# Antibody Fv against the acyl carrier protein of Phenylobacterium aquaticum

The starting design is an antibody Fv that lies across a largely helical face of this acyl carrier protein.

Target: MIERIRKLVAEFAGTNVDVGKLGDDGDLYRAGMTSHASVQLMLGLEEAFDIEFPEDLLTPDTFSSISAIAKALDGLGVGVAS

Starting design: VH: DVQLQESGPSLVKPSQTLSLTCSVTGDSGRFNLWSWIRKFPGNRLEYMGYVFFDGSIFYNPSLKSRISITRDTSKNQYYLDLNSVTTEDTATYYCANLLSYYWGQGTLVTVSA VL: DIVLTQSPATLSVTPGNSVSLSCRASQSVGRFFHWYQQKSHESPRLLIKYASRLGSGIPSRFRGRGRGTRFRLSINSVETEDFGMYFCQQLNLDYTTFGGGTKLEIK

In silico complex, binder last:
Amino acid sequence: MIERIRKLVAEFAGTNVDVGKLGDDGDLYRAGMTSHASVQLMLGLEEAFDIEFPEDLLTPDTFSSISAIAKALDGLGVGVAS
Amino acid sequence: DVQLQESGPSLVKPSQTLSLTCSVTGDSGRFNLWSWIRKFPGNRLEYMGYVFFDGSIFYNPSLKSRISITRDTSKNQYYLDLNSVTTEDTATYYCANLLSYYWGQGTLVTVSA
Amino acid sequence: DIVLTQSPATLSVTPGNSVSLSCRASQSVGRFFHWYQQKSHESPRLLIKYASRLGSGIPSRFRGRGRGTRFRLSINSVETEDFGMYFCQQLNLDYTTFGGGTKLEIK
């Protein structure tokens, strides 16, 4: 899951964000992700994982790092097969 | 629930500025994307601009020289000004949230002498 | 700009029959593509998002498919409440655009 999220961040978070220099907890907004790019990243995540983020997860903080995104997706049951 | 309501004049004279207000209720300060969109008499839809959750604004390049979008977060209102209108700006104007897909009812603005 | 071309412009159908509407993009948009319905004197209503995901509260007789540049909306067993305008939209936030619409009318 982390690798998929990292690829989507590289695709959508904007040209100012160097994903290769970010740890999983690195703040994407501080790294250069604009509000434009964060919305595009959210749309990309919904499409890629075939989900709809509930209202309580649609906050800027949800998309602030790779680990924050992973936590949100885990809470939605993405990537957990039993 | 989010509700959107457009308000403003229904008739504007050529060369004047068209000014509209979008009033939003039910907004929880979430990750939002508010937009102004218009529908021309031939049913053609055109986005005009976006207001992002941090207050940054992106305009349709075709309108860039004439358009201004502003907001008042304390009133939860978004404003559209379109300068130097012509009869070709006659349309139904909508405000919408493009992430939750709520649209206002629309307001018809006619530009006529 | 990404141009969306909808066809046909008008589609006449007897209720109970099925129809299919097309939208073609001038450049690939992947699956970042929505369908809307707009009835007379109403606001647009989301039908399909991401080319194929059914919108909230939308009847299962609506179905979307496509990827890249070619997209279709199908309505199985058209009901009288389905008559109106249908628009496609592509989701490039820098340059979102809409198709010219297809009018679905009673035959």

The prefixes H: and L: mark the binder's heavy and light chains, each numbered sequentially; unprefixed residues are the target's. The heavy chain covers Ser35, His36 and a hydrophobic patch around Val39, Met42 and Leu58. The light chain covers Leu43 and an acidic stretch from Glu46 to Glu52. All structures and binding verdicts are computed, with no experiment behind them.

1. Histidine goes in place of L:Phe32, which packs on Phe12, Leu43, Gly44 and Glu47, and phenylalanine in place of L:Lys49, which pairs with Glu52. If tested, this variant should come out far behind the starting design. The histidine keeps Phe12 and hydrogen-bonds to Gln40, the phenylalanine finds no stable partner, and the pose shifts. Losing either hydrophobic cover or the salt bridge could be responsible.

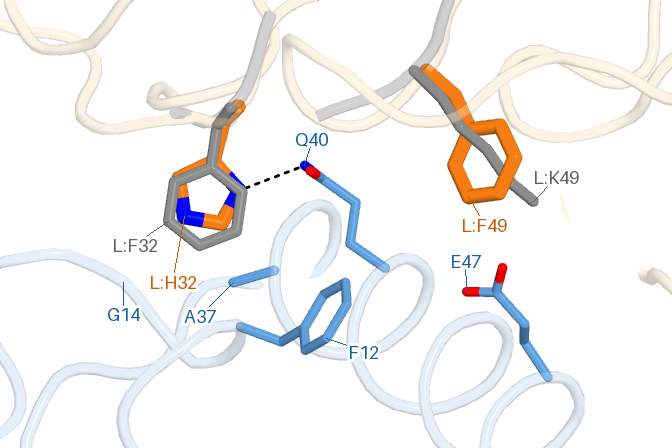
Histidine at L:32 and phenylalanine at L:49 near Phe12, Gln40 and Glu47, with the old binder overlaid on the new pose (old side chains gray, new orange, target blue). Here and below, any dashes link polar atoms that lie close in one sampled model; only those that persist from model to model count as bonds in the text.

2. Glutamine replaces H:Phe52, which rests on Ser35, His36 and Val39, and lysine replaces L:Tyr50, which hydrogen-bonds to Glu46 and packs on Glu46 and Glu47. The predicted binding verdict is unfavorable. Glutamine hydrogen-bonds to Ser35 and lysine forms a salt bridge with Glu46, but these apparently do not repay the packing of two rings.

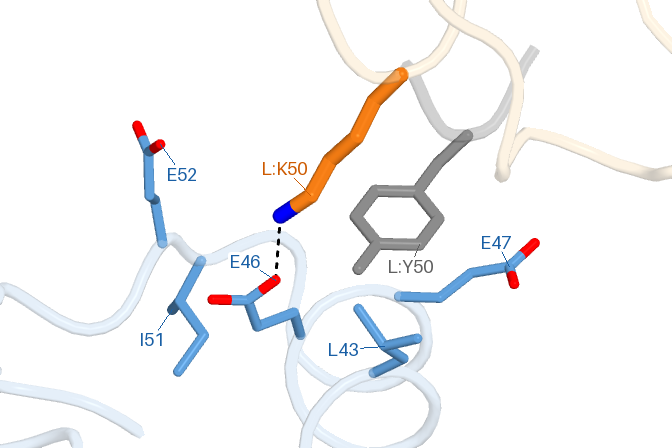
Lysine at L:50 near Leu43, Glu46 and Glu47.

3. Tyrosines stand in place of H:Leu33, which grazes Val39, and H:Phe53, which packs on Ser35 and Pro60. Predicted status: affinity sharply diminished versus the working design. The model cannot place the binder reliably, so no contacts explain the loss.

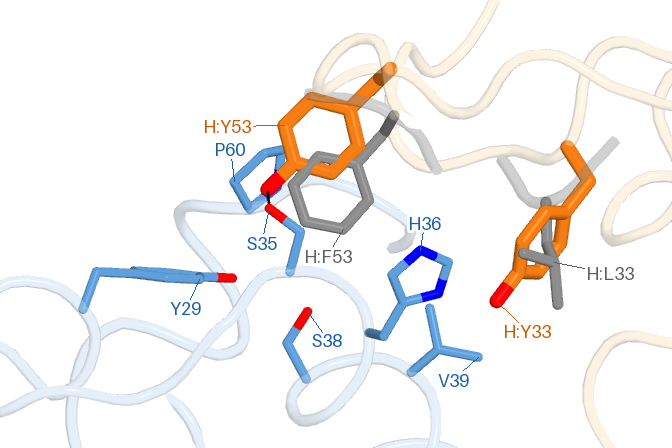
Tyrosines at H:33 and H:53 near Ser35, Val39 and Pro60.

4. Arginine replaces L:Leu91, which touches Leu43, and phenylalanine replaces L:Leu93, which touches Val39, Gln40 and Leu43. With these edits, the modelled association seems to deteriorate. Arginine still reaches Leu43, but phenylalanine keeps only Gln40. A charge beside a hydrophobic residue and the thinner packing are both plausible costs.

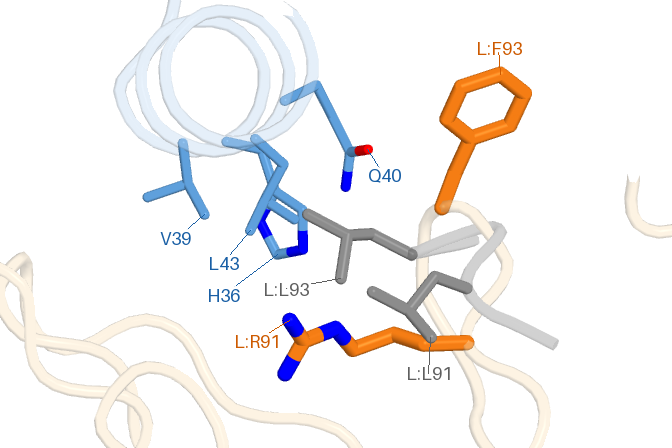
Arginine at L:91 and phenylalanine at L:93 near Val39, Gln40 and Leu43.

5. Serine goes in place of H:Arg30, which brushes Leu58, and valine in place of L:Leu91, which packs on Leu43. If tested, the pair should come out ahead, and both edits enter the working design. Serine lightly touches Leu58, Thr59 and Pro60, while valine only skims Leu43. These contacts do not explain the gain, and neither edit can be credited alone.

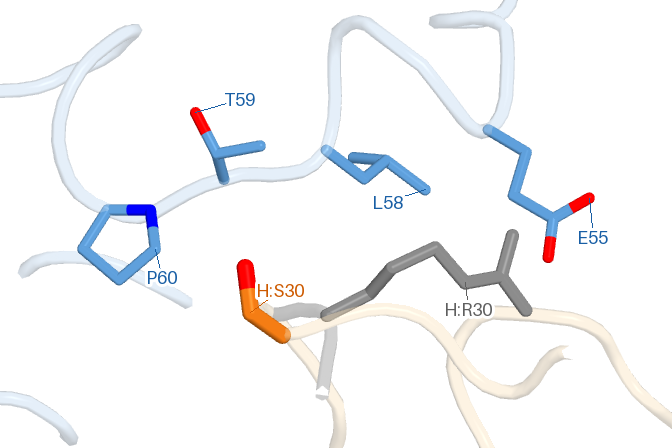
Serine at H:30 near Leu58, Thr59 and Pro60.

6. Valine replaces H:Gly29, which has only a faint contact with Glu55. The computed verdict on this edit is strongly unfavorable. Valine makes no lasting contact, the pose moves, and H:Phe31 loses Ser38, Val39 and Met42. The loop may need glycine's backbone freedom to seat that ring.

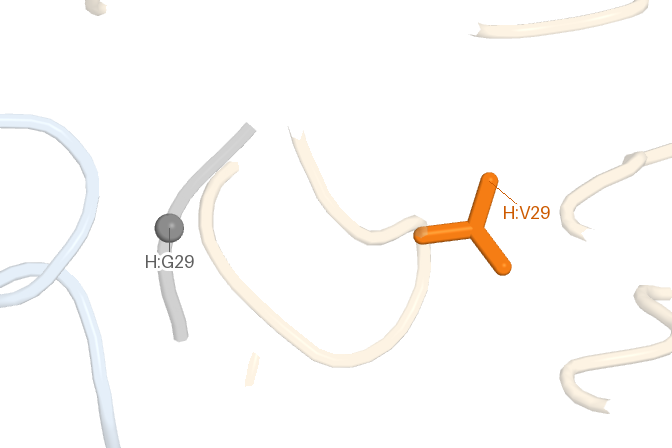
Valine at H:29, with the old binder overlaid on the new pose and no target residue near enough to draw.

7. Isoleucine goes in place of H:Phe31, which packs on Ser38, Val39, Met42, Leu58, Thr59, Pro60 and Phe63 and shares a backbone hydrogen bond with Leu58. Glutamate replaces L:Arg53, which pairs with Asp50 and packs on Ile51. Predicted status: affinity greatly diminished. No dependable pose emerges. A poorly filled patch and an acid facing Asp50 are both reasonable suspects.

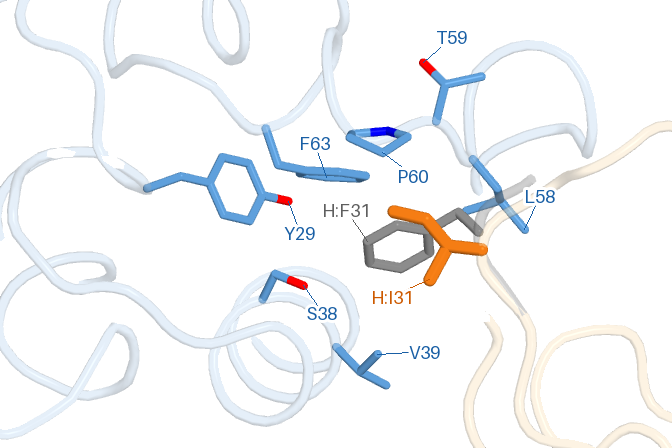
Isoleucine at H:31 near Val39, Leu58, Pro60 and Phe63.

8. Threonine replaces H:Gly29, which grazes Glu55, and methionine replaces H:Tyr101, which has no regular target contact. The modelled association seems to deteriorate badly. Threonine hydrogen-bonds to the Leu58 backbone while H:Phe31 loses its own bond there; methionine finds no partner. As with valine, a branched residue at H:29 may disturb the loop, though this pair does not isolate it.

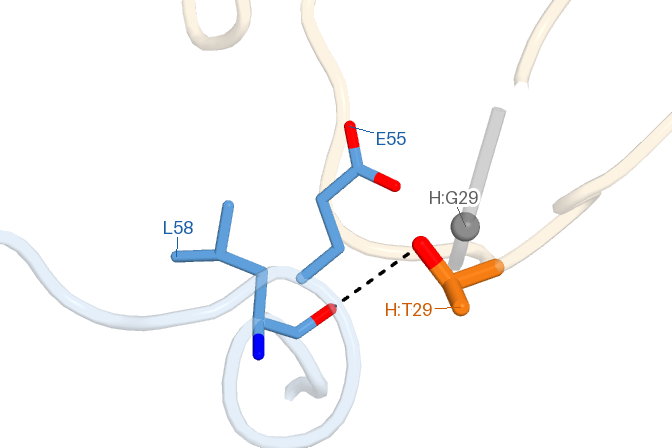
Threonine at H:29 near Glu55 and Leu58.

9. Histidine goes in place of L:Ser52, which makes no consistent contact with the target. If tested, it should come out ahead, and it joins the working design. The histidine just reaches Asp50, and in this model H:Asp27 no longer sits close to the like-charged Glu55. Either might help, but such small changes leave the reason uncertain.

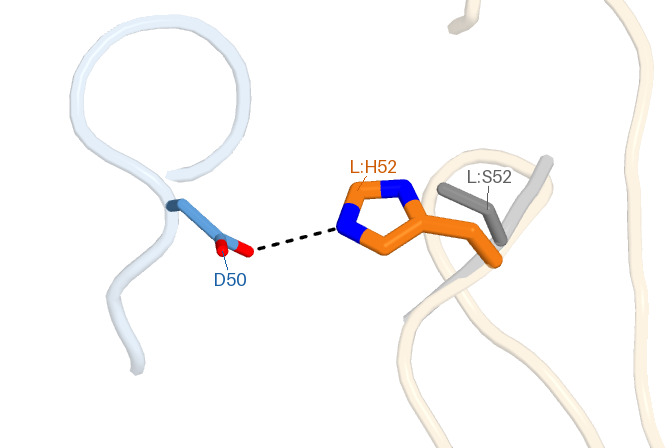
Histidine at L:52 near Asp50.

10. Aspartate replaces L:Arg31, which packs on Glu47 and forms a salt bridge with it. The predicted binding verdict is unfavorable. Aspartate stays against Glu47, and the contacts of L:Arg53 rearrange. Turning an attraction into a repulsion is the likely cost.

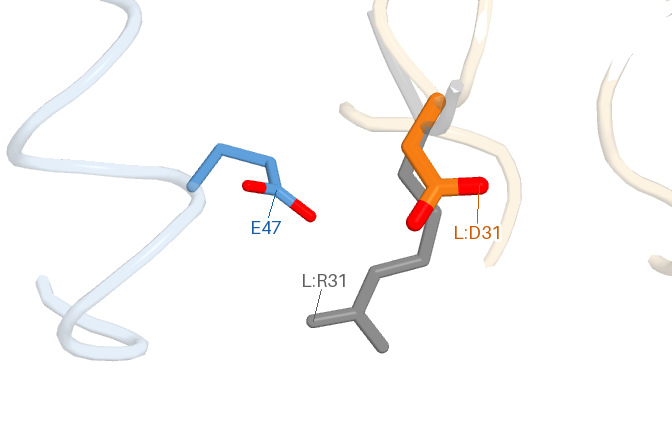
Aspartate at L:31 near Glu47.

11. Leucine goes in place of L:Tyr50, which now packs on Leu43, Glu46 and Glu47 and hydrogen-bonds to Glu46. Predicted status: affinity diminished. Leucine touches both glutamates but loses Leu43 and the hydrogen bond. Together with the earlier lysine, this suggests that the site prefers a broad ring with a polar tip.

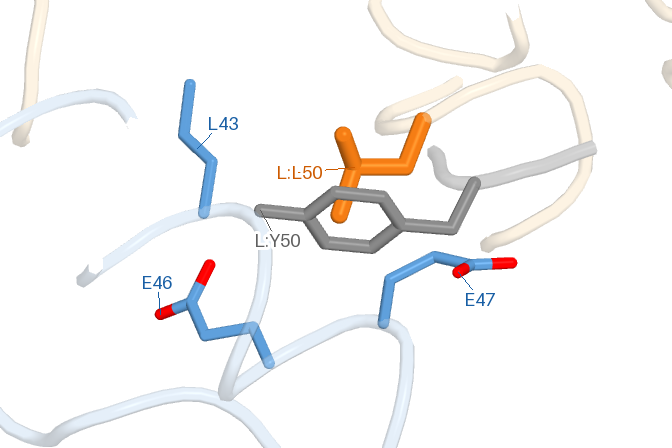
Leucine at L:50 near Leu43, Glu46 and Glu47.

12. Tryptophan replaces H:Phe53, which lies on Ser35 and Pro60, and valine replaces H:Leu99, which lies on Val39 and Met42. The modelled association seems to improve, and both edits are carried forward. Tryptophan keeps the old contacts, extends to Tyr29 and hydrogen-bonds to Ser38, while valine packs on Met42 and Leu58. The indole's reach and its NH donor may help, but the valine could contribute too.

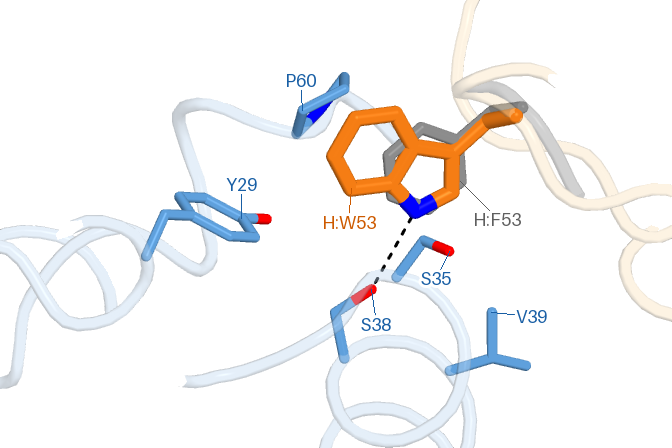
Tryptophan at H:53 near Tyr29, Ser35, Ser38 and Pro60.

13. Leucine goes in place of H:Phe31, the ring in the hydrophobic patch, and glutamate in place of L:Gly30, which has no stable contact. If tested, this variant should come out far behind. Leucine retains most of the patch but misses Ser38, H:Trp53 loses its bond to that serine, and glutamate finds no partner. A looser fit or extra negative charge could be the cause.

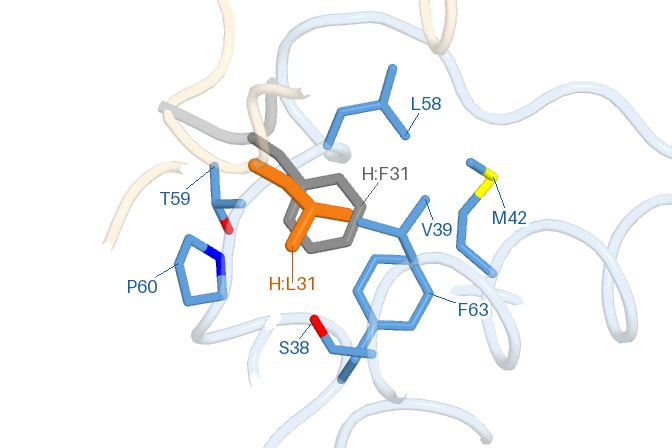
Leucine at H:31 near Val39, Met42, Leu58 and Phe63.

14. Isoleucine replaces H:Leu33, which skims Val39, and asparagine replaces L:Phe32, which covers Phe12, Leu43, Gly44 and Glu47. The computed verdict is strongly unfavorable. Isoleucine packs on Val39, but asparagine only brushes Leu43 and Glu47, and H:Trp53 loses Tyr29 and Ser38. As with histidine, a polar residue at L:32 probably covers this surface poorly, although neither is tried alone.

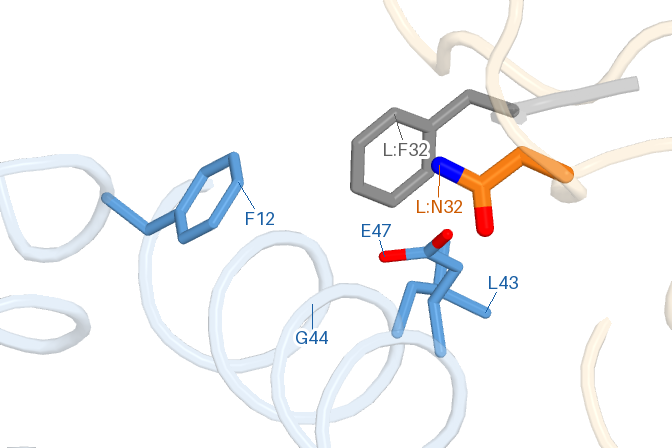
Asparagine at L:32 near Phe12, Leu43, Gly44 and Glu47.

15. Leucine alone goes in place of H:Phe31, which spans the patch from Ser38 to Phe63. Predicted status: affinity greatly diminished. Leucine makes a backbone hydrogen bond with Leu58 but loses Ser38 and Pro60, and the bond from H:Trp53 to Ser38 disappears again. This edit suffices for a large loss, probably because leucine cannot fill the space as the ring does.

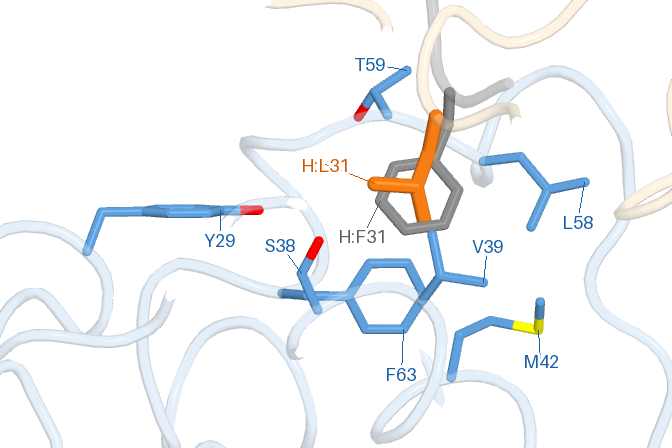
Leucine at H:31 near Ser38, Val39, Met42 and Leu58.

16. Tyrosine replaces H:Phe31 in the hydrophobic patch, and isoleucine replaces L:Arg53, the partner of Asp50 and Ile51. The modelled association seems to deteriorate sharply. Tyrosine adds hydrogen bonds to Ser38 and the Val39 backbone, while H:Trp53 loses Ser38 and Tyr29. Isoleucine merely packs on Asp50. The hydroxyl may unsettle the neighboring tryptophan, but the missing salt bridge could matter as much.

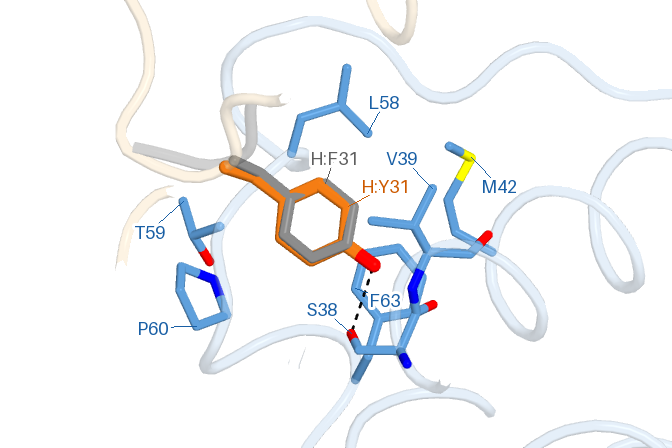
Tyrosine at H:31 near Ser38, Val39, Met42 and Phe63.

17. Glycine goes in place of H:Ser30, which lightly touches Leu58, Thr59 and Pro60, and threonine in place of H:Ser100, which has no persistent contact. If tested, the pair should come out about level, so the working design is unchanged. Glycine still grazes Leu58 and Pro60, and threonine packs on Glu55. These edge positions seem to tolerate small changes.

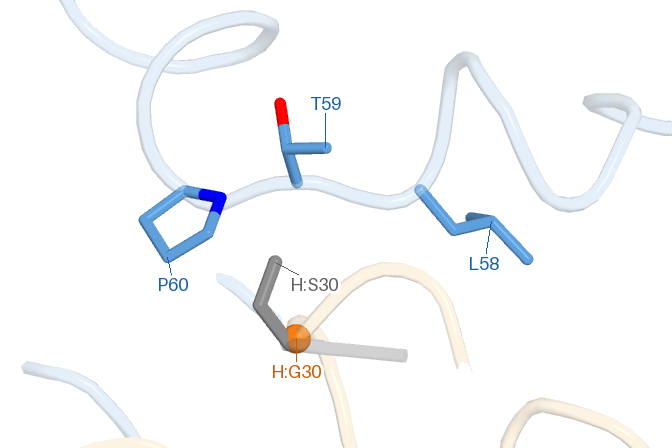
Glycine at H:30 near Leu58, Thr59 and Pro60.

18. Tyrosine replaces H:Phe31, which fills the hydrophobic patch, and glycine replaces L:Arg53, which binds Asp50 and touches Ile51. The predicted verdict is strongly unfavorable. Tyrosine again hydrogen-bonds to Ser38 and Val39 but loses Met42, H:Trp53 loses Ser38, and glycine has no steady partner. Both H:Tyr31 variants also remove the arginine, so the two possible costs cannot be separated.

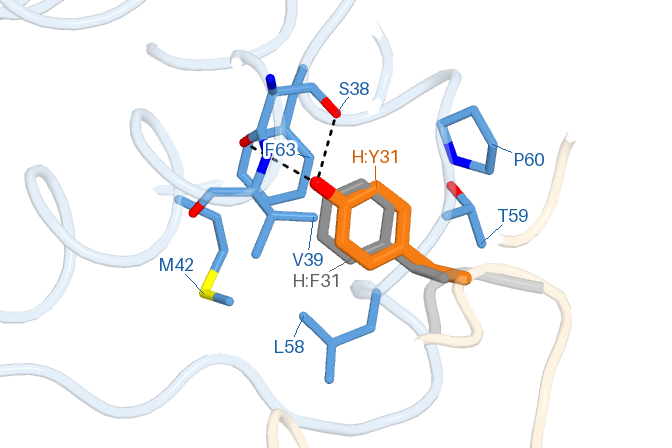
Tyrosine at H:31 near Ser38, Val39, Leu58 and Pro60.

The best design is variant 12, carrying H:Ser30, H:Trp53, H:Val99, L:His52 and L:Val91. It has a confidently modelled interface and is predicted to bind far better than the start.

Final design: VH: DVQLQESGPSLVKPSQTLSLTCSVTGDSGSFNLWSWIRKFPGNRLEYMGYVFWDGSIFYNPSLKSRISITRDTSKNQYYLDLNSVTTEDTATYYCANLVSYYWGQGTLVTVSA VL: DIVLTQSPATLSVTPGNSVSLSCRASQSVGRFFHWYQQKSHESPRLLIKYAHRLGSGIPSRFRGRGRGTRFRLSINSVETEDFGMYFCQQVNLDYTTFGGGTKLEIK

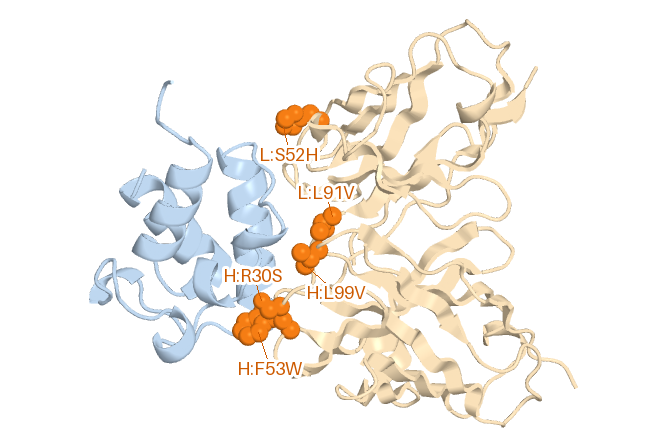
The whole final complex, with the target pale blue, the binder pale orange and the side chains that differ from the start as orange spheres.

The predictions favor aromatic packing on this target's hydrophobic surface and positive charge along its acidic edge. The patch around Val39, Met42, Leu58 and Phe63 wants phenylalanine at H:31, with glycine at H:29 probably helping to seat it. Beside it, tryptophan at H:53 reaches Tyr29 and Ser38, a pairing favored together with valine at H:99. H:Phe52, L:Phe32 and L:Leu93 cover the helical face, and L:Tyr50 combines packing with a hydrogen bond to Glu46.

The acidic edge favors arginine at L:31 opposite Glu47 and histidine at L:52 near Asp50. L:Lys49 and L:Arg53 also form salt bridges there, though neither is edited alone. The predictions argue against placing an acid opposite this edge, branching at H:29, shrinking H:31, or trading well-packed rings for polar side chains, even when those add hydrogen bonds.